A helix bearing both acidic and basic side chains lies beside a strand that mixes charged and greasy ones. To cover such a site, a binder must accommodate opposite charges, bury nonpolar surface and find partners for exposed backbone groups. Here the site belongs to a DUF503 domain-containing protein from Dactylosporangium, and the binder is a nanobody.

Target sequence, possibly a single domain: MYTGTAVFDLLLPDDSRSLKAKRSYVRPLIAYLRKFEVSVAEVGALDLTGRTEVGIAVVAAEAAHVREVLDTCERAVAGRPEFELLSVRRRLHGGDDE

Starting nanobody: QVQLQESGGGLVQAGDSLRLSCAASGRTLEDYFVGWFRQAPGKEREFVAGIRLSSGITHYADFVKGRFTISRDNVKNTVYLQMNSLKPEDTAVYYCAANDTDEVTGRDTVFAYWGQGTQVTVSS

The two are predicted to dock like this:
Amino acid sequence: MYTGTAVFDLLLPDDSRSLKAKRSYVRPLIAYLRKFEVSVAEVGALDLTGRTEVGIAVVAAEAAHVREVLDTCERAVAGRPEFELLSVRRRLHGGDDE
Amino acid sequence: QVQLQESGGGLVQAGDSLRLSCAASGRTLEDYFVGWFRQAPGKEREFVAGIRLSSGITHYADFVKGRFTISRDNVKNTVYLQMNSLKPEDTAVYYCAANDTDEVTGRDTVFAYWGQGTQVTVSS
């Protein structure tokens, strides 16, 4: 069993000046990422109006499948014009490498 | 150890195209993120574009989206930056950098390996 995680650190548009405005940018992204069969949530910068950290997690039998799902999510986030992607931190865990 | 060498800079006119190359020597780093940064005189160094070498996933700063394309040639261990529709504000020294962790970032302080830079000058 392999697990993968990623945290996307994102800068929001200049007009995101309230937590309500921020949610209008973040909610559609979370809904879109959820379609890739990942667990997804805002995991940081919760009280900041101009920034967010969105986390994903996936489990699969093979490490290659975990990498493919993480790649799909990264590509999707990187292609969003409304966000500036400040960083992506990815981790892959599990398996017995025997 | 990775050593990086930029090439392809020069003097061009506004609207022209230019292709920068970043040749890497040493180990091939299939999990590394390679980025282009630029620094104009009197300004902070800023992220331009990057590529995750293992997947080919590309990342672009907002100011260059649609004009610049980053690509790779794994056989030549080389990353390219194709710059189209150049503007005078694109004038800068362009640096190639590699991050030897699995973090993708536009923060220059995270990158462990840097080239010496290549000058791009765009006249109006």

Numbering runs sequentially along each chain, without an antibody scheme. All structures and outcomes here are computed, and none comes from an experiment.

The nanobody's CDR2 loop meets the target's helical residues D71, E74 and R75, while CDR3 follows the target strand from L86 to R89. Swaps are always in the nanobody, and each candidate is built on and compared with the current lead, initially the starting design.

Problem. R52 forms a salt bridge with target E74 and lies against target R90, I57 rests on target D71, E74 and R75, and G106 shares a backbone hydrogen bond with target L86. What do R52M, I57L and G106T do?

Solution. Predicted binding is greatly reduced, and no reliable pose emerges. Methionine cannot form the salt bridge, though any of the swaps could be responsible.

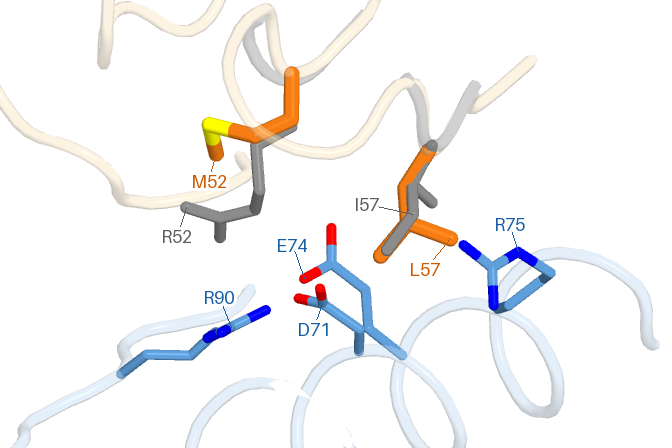
I57L and R52M are laid onto the lead's pose near target D71, E74, R75 and R90, with old side chains gray, new ones orange and target residues blue. Throughout, dashed lines are the polar contacts of just the one model drawn; the text counts only contacts that most of the models share.

Problem. I57 covers the target helix, E103 leans on target R89, and R107 has no steady partner. How do I57L, E103D and R107K fare?

Solution. This is a much poorer predicted binder, with uncertain placement. Every charge is preserved, which points toward side-chain shape or reach.

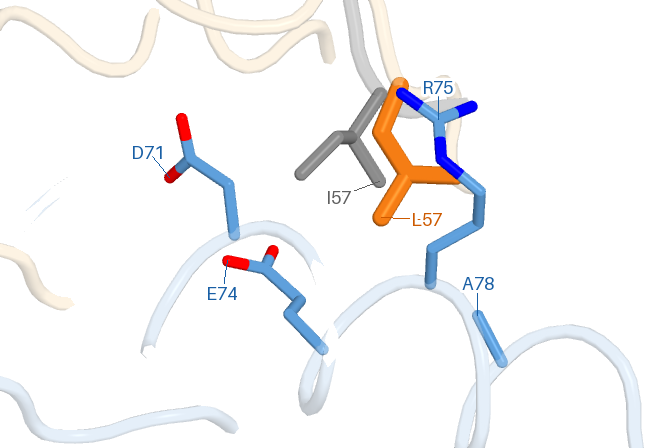
I57L is shown with target D71, E74, R75 and A78.

Problem. R52 pairs with target E74, E103 touches target R89, and V104 packs against target V88 while their backbones hydrogen-bond. What follows from R52M, E103S and V104T?

Solution. The swaps are predicted to weaken binding sharply, leaving no dependable pose. Removing two charges and making a nonpolar contact more polar could each contribute.

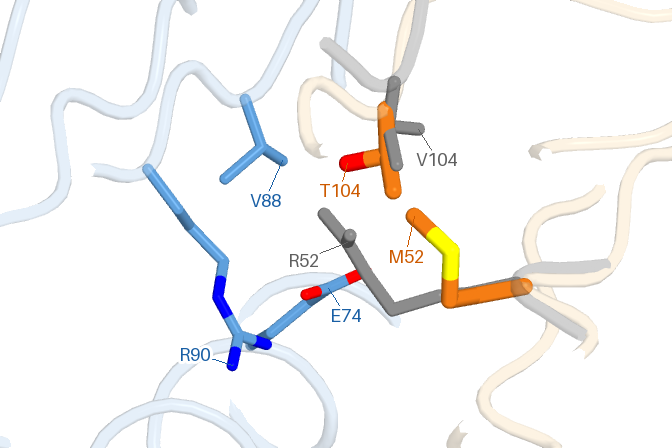
V104T and R52M are overlaid on the lead's pose beside target E74, V88 and R90.

Problem. S55 grazes target D71 and R75, I57 sits on the same helix, and G106 bonds to target L86. What about S55T, I57L and G106A?

Solution. Predicted binding is heavily reduced and the pose unresolved. Added methyl groups or shifted branching may disturb a close fit.

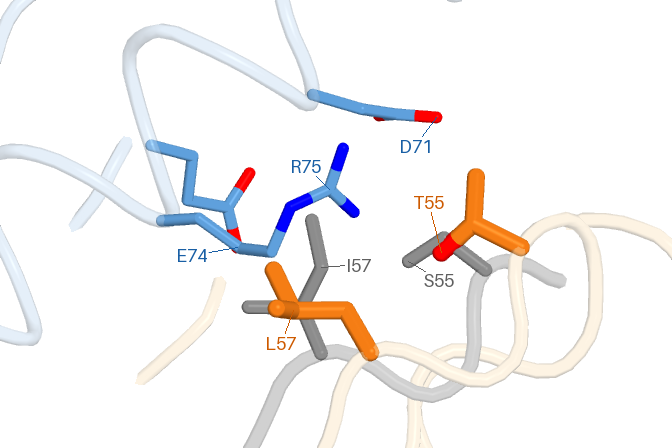
I57L and S55T appear with target D71, E74 and R75.

Problem. T105 brushes target L86 and S87, G106 bonds to that L86, and I57 contacts the helix. Do I57L, T105E and G106A help?

Solution. The candidate is a far poorer predicted binder, without a trustworthy pose. I57L recurs in these losses, but always in company, so its share is unknown.

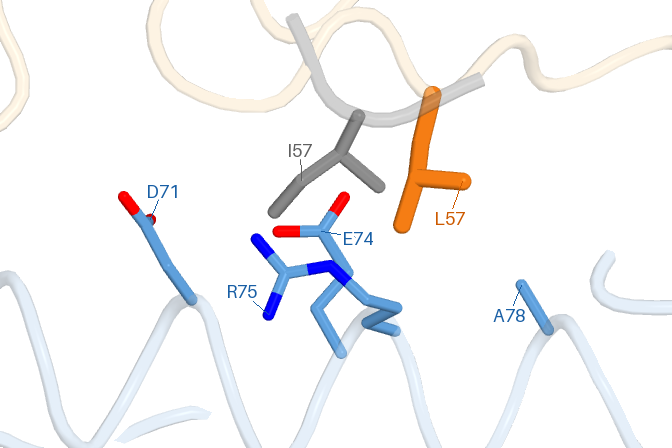
I57L is drawn among target D71, E74, R75 and A78.

Problem. I57 lies across target D71, E74 and R75. What does I57V do alone?

Solution. This one swap is predicted to weaken binding greatly, and the pose becomes uncertain. Valine is a carbon smaller, while leucine branches differently, so isoleucine's exact shape probably suits the nonpolar stems of these charged residues.

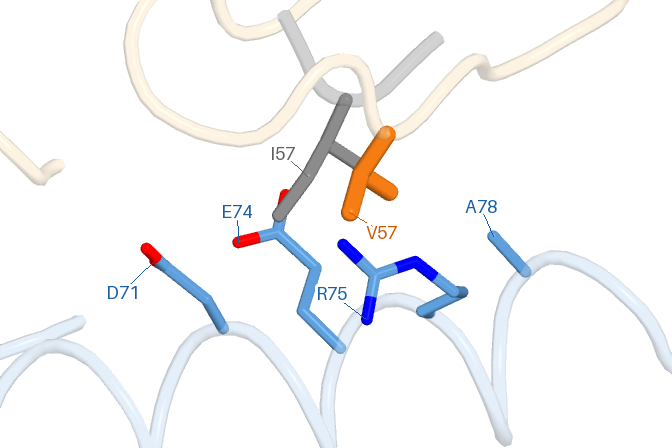
I57V faces target D71, E74, R75 and A78.

Problem. R52 bridges to target E74, D102 skims target V88 and R90, and G106 bonds to target L86. What comes of R52Y, D102Y and G106A?

Solution. Predicted binding is reduced by a wide margin, with no settled pose. The lost salt bridge and the bulk of two rings are both plausible causes.

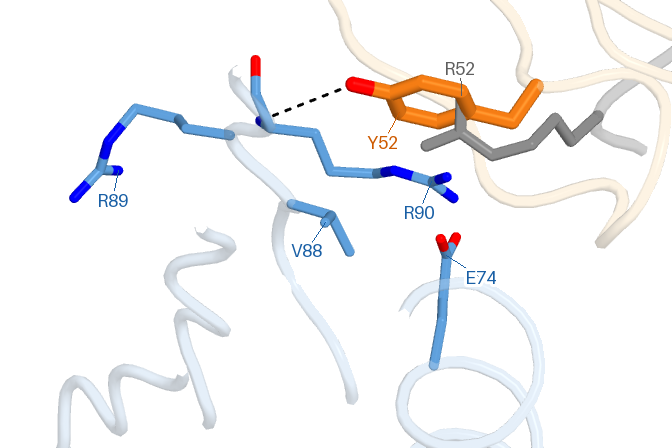
R52Y is shown near target E74, V88, R89 and R90.

Problem. R52 and I57 both touch target E74, and G106 meets target L86. How do R52L, I57V and G106D compare?

Solution. They make a much poorer predicted binder that cannot be placed reliably. I57V was damaging alone, so little can be inferred about its companions.

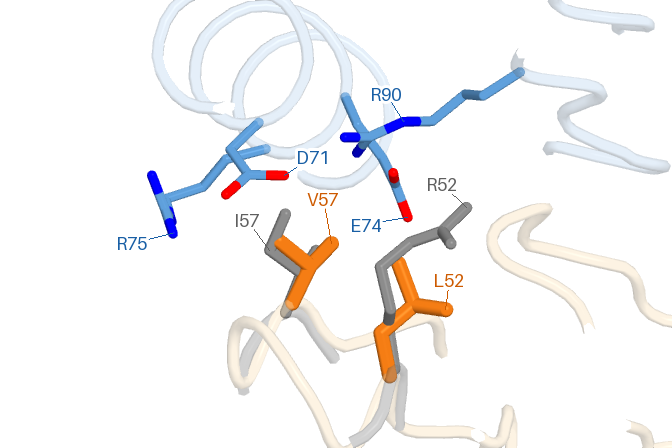
I57V and R52L are superimposed on the lead's pose with target D71, E74, R75 and R90.

Problem. R52 pairs with target E74, while S55 lightly touches the helix and T105 the strand. What is the effect of R52K, S55G and T105I?

Solution. Predicted binding is severely reduced, and no clear pose forms. Keeping a positive charge at 52 is insufficient here. Arginine's broad head group may matter, or the other swaps may be at fault.

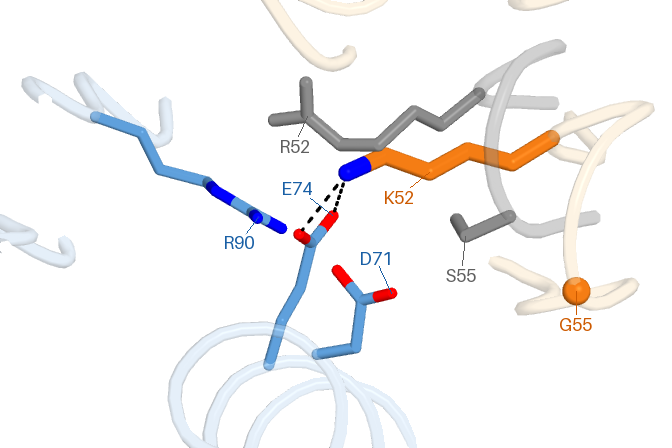
R52K and S55G appear beside target D71, E74 and R90.

Problem. S55 makes only glancing contact with target D71 and R75. What happens with S55Y?

Solution. Tyrosine is predicted to weaken binding drastically, leaving the pose in doubt. Serine's small, polar side chain may suit the loop or its narrow clearance from the helix.

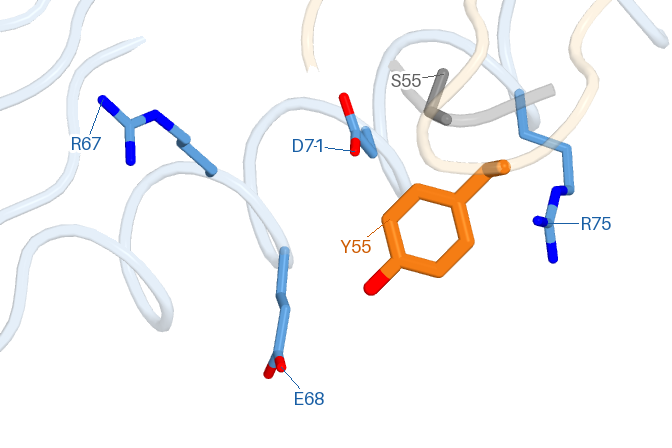
S55Y is drawn with target R67, E68, D71 and R75.

Problem. R52 and I57 engage the target helix, and E103 touches target R89. What do R52G, I57L and E103D yield?

Solution. The result is a far poorer predicted binder with no credible pose. Glycine removes both charge and packing at 52, though the accompanying swaps prevent firm attribution.

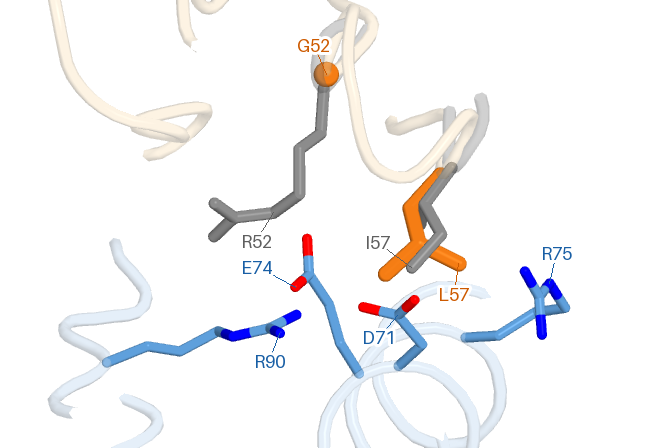
I57L and R52G are placed on the lead's pose near target D71, E74, R75 and R90.

Problem. T101, in CDR3, has no steady contact with the target. What does T101S do?

Solution. Predicted binding is improved, and this candidate becomes the current lead. S101 also lacks a partner, but the pose shifts. The backbone bond to target V88 passes from V104 to T105, E103 gains one to target R90, and V104 replaces E103 against target R89. H59 stops packing on target E74. Losing a methyl group may let the loop settle differently along the strand.

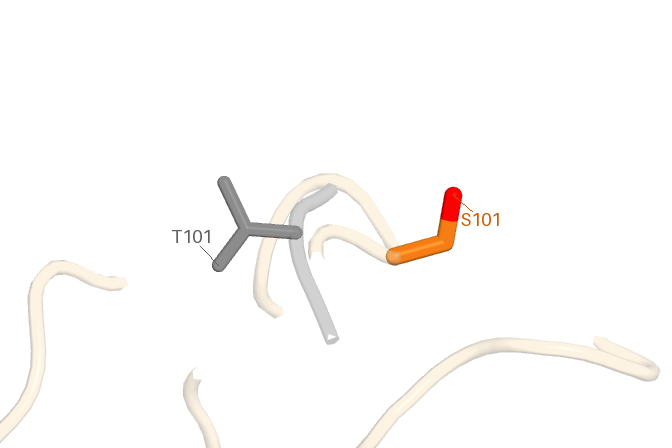
T101S is shown, with no target residue near enough to draw.

Problem. E103 now bonds to target R90's backbone, and G106 grazes target L86 and S87. R107 forms a salt bridge with target E84 and both packs against and backbone-bonds to target L86. How do E103F, G106R and R107F fare?

Solution. The trio is predicted to strengthen binding and is carried forward. F103 lies on target S87 and R89, and F107 on target L86. R106 takes over the E84 salt bridge and L86 backbone bond, hydrogen-bonds to target L85's backbone, and packs on all three.

The pose moves again: D102 and V104 take the backbone bonds to target R90 and V88, D108 loses one to target L86, and V104 leaves target R89. The rings probably bury more surface while arginine maintains the charge pairing, but no swap earns separate credit.

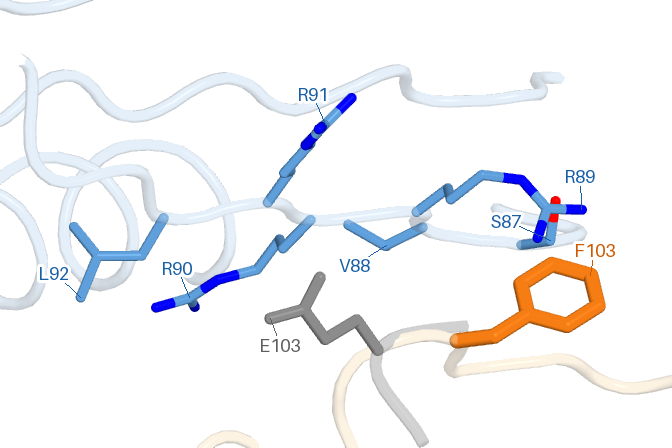
E103F is shown along target S87, V88, R89, R90, R91 and L92.

Problem. D100 has no lasting target contact. What does the charge reversal D100R do?

Solution. Predicted binding is essentially unchanged, so the current lead stays. R100 finds no partner either, which probably explains the tolerance, although R106 stops packing on target L85.

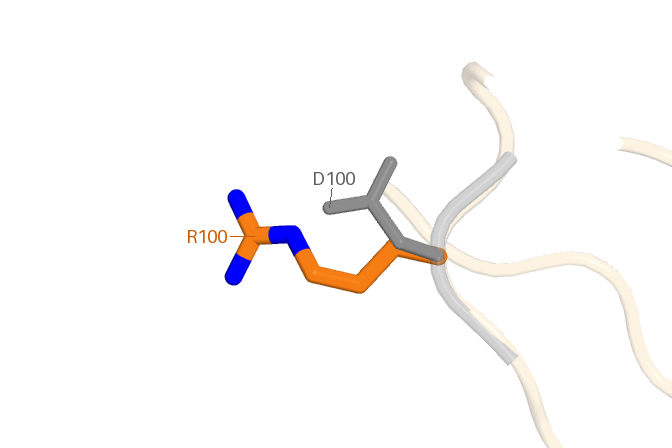
D100R appears with no target residue in drawing range.

Problem. L53 and D100 lack steady target contacts, and D102 bonds to target R90's backbone. What about L53A, D100R and D102E?

Solution. This is a much poorer predicted binder. E102 keeps the backbone bond and the other two still have no steady partner, so the contacts offer no explanation. L53 may support CDR2's shape.

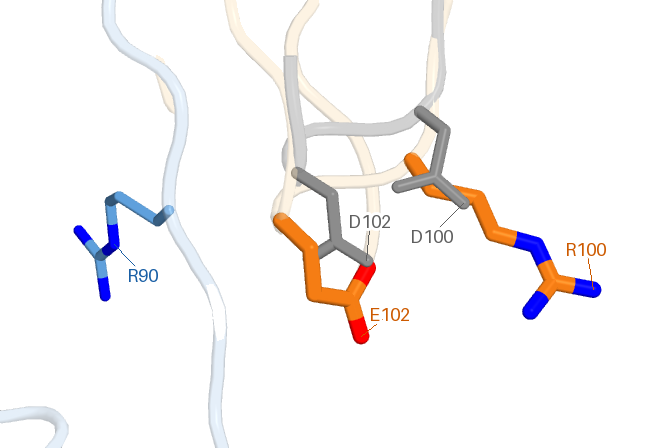
D102E and D100R are shown with target R90.

Problem. S55 brushes target D71 and R75, T58 brushes target A78, and F103 rests on target S87 and R89. What follows from S55I, T58S and F103R?

Solution. Predicted binding is strongly reduced, with no dependable pose. Arginine at 103 might repel target R89, and isoleucine might crowd position 55.

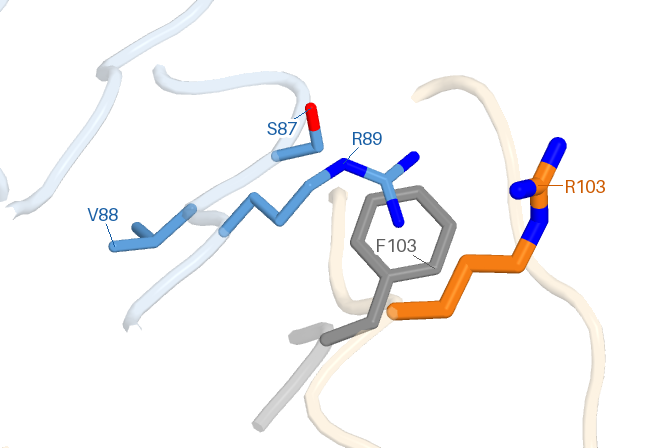
F103R is laid onto the lead's pose beside target S87, V88 and R89.

Problem. D100 has no steady partner, D102 bonds to target R90's backbone, and T105 packs on target S87. What do D100R, D102E and T105S do?

Solution. Predicted binding is improved, and all three swaps are kept. R100 remains unpartnered, E102 retains the backbone bond, and S105 only grazes target L86 and S87. Packing of H59 on target A78 and R106 on target L85 is lost, so contacts do not explain the gain. The swaps at 100 and 102 also accompanied L53A, suggesting that L53A hurts, T105S helps, or both.

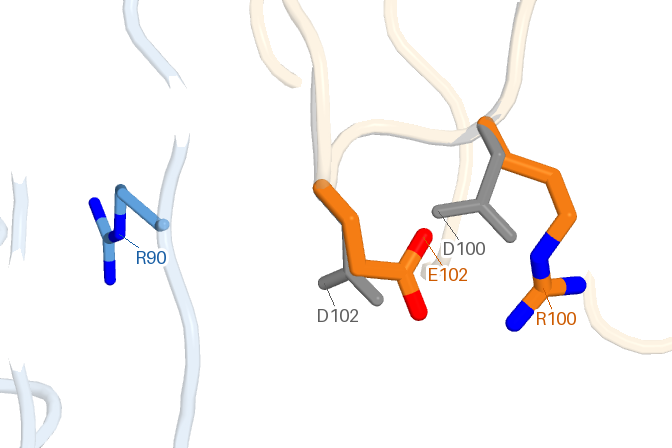
D102E and D100R are drawn near target R90.

This candidate is the best overall, a far better predicted binder than the start, with a confidently modelled interface. It carries D100R, T101S, D102E, E103F, T105S, G106R and R107F, all in CDR3.

Final sequence: QVQLQESGGGLVQAGDSLRLSCAASGRTLEDYFVGWFRQAPGKEREFVAGIRLSSGITHYADFVKGRFTISRDNVKNTVYLQMNSLKPEDTAVYYCAANRSEFVSRFDTVFAYWGQGTQVTVSS

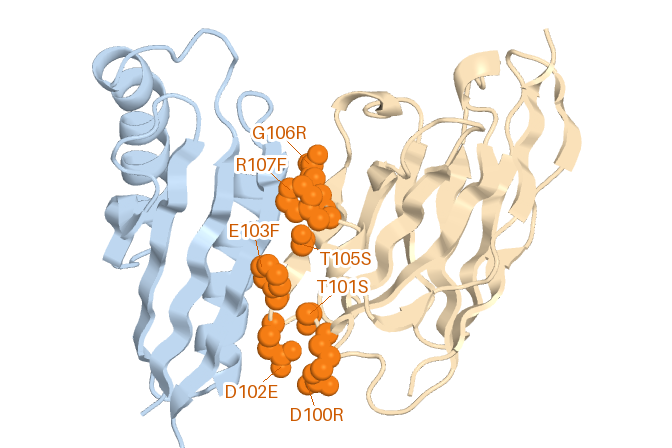
The final complex shows the target in pale blue, the binder in pale orange and the changed side chains as orange spheres.

At the helix, the predictions favor isoleucine at 57 across target D71, E74 and R75, with R52 and H59 supplying a salt bridge and a hydrogen bond to target E74. Along the strand, they favor backbone bonds from binder positions 102, 104 and 106 to target R90, V88 and L86. The preferred side chains there are aromatic at 103 over target S87 and R89, arginine at 106 reaching target L85's backbone, and aromatic at 107 against target L86, with a small serine at 101.

The clearest swaps to avoid are valine at 57 and a bulky ring at 55. Replacing R52, shrinking L53 and putting a positive charge at 103 also look unfavorable in the predictions, though each was tried only alongside other swaps.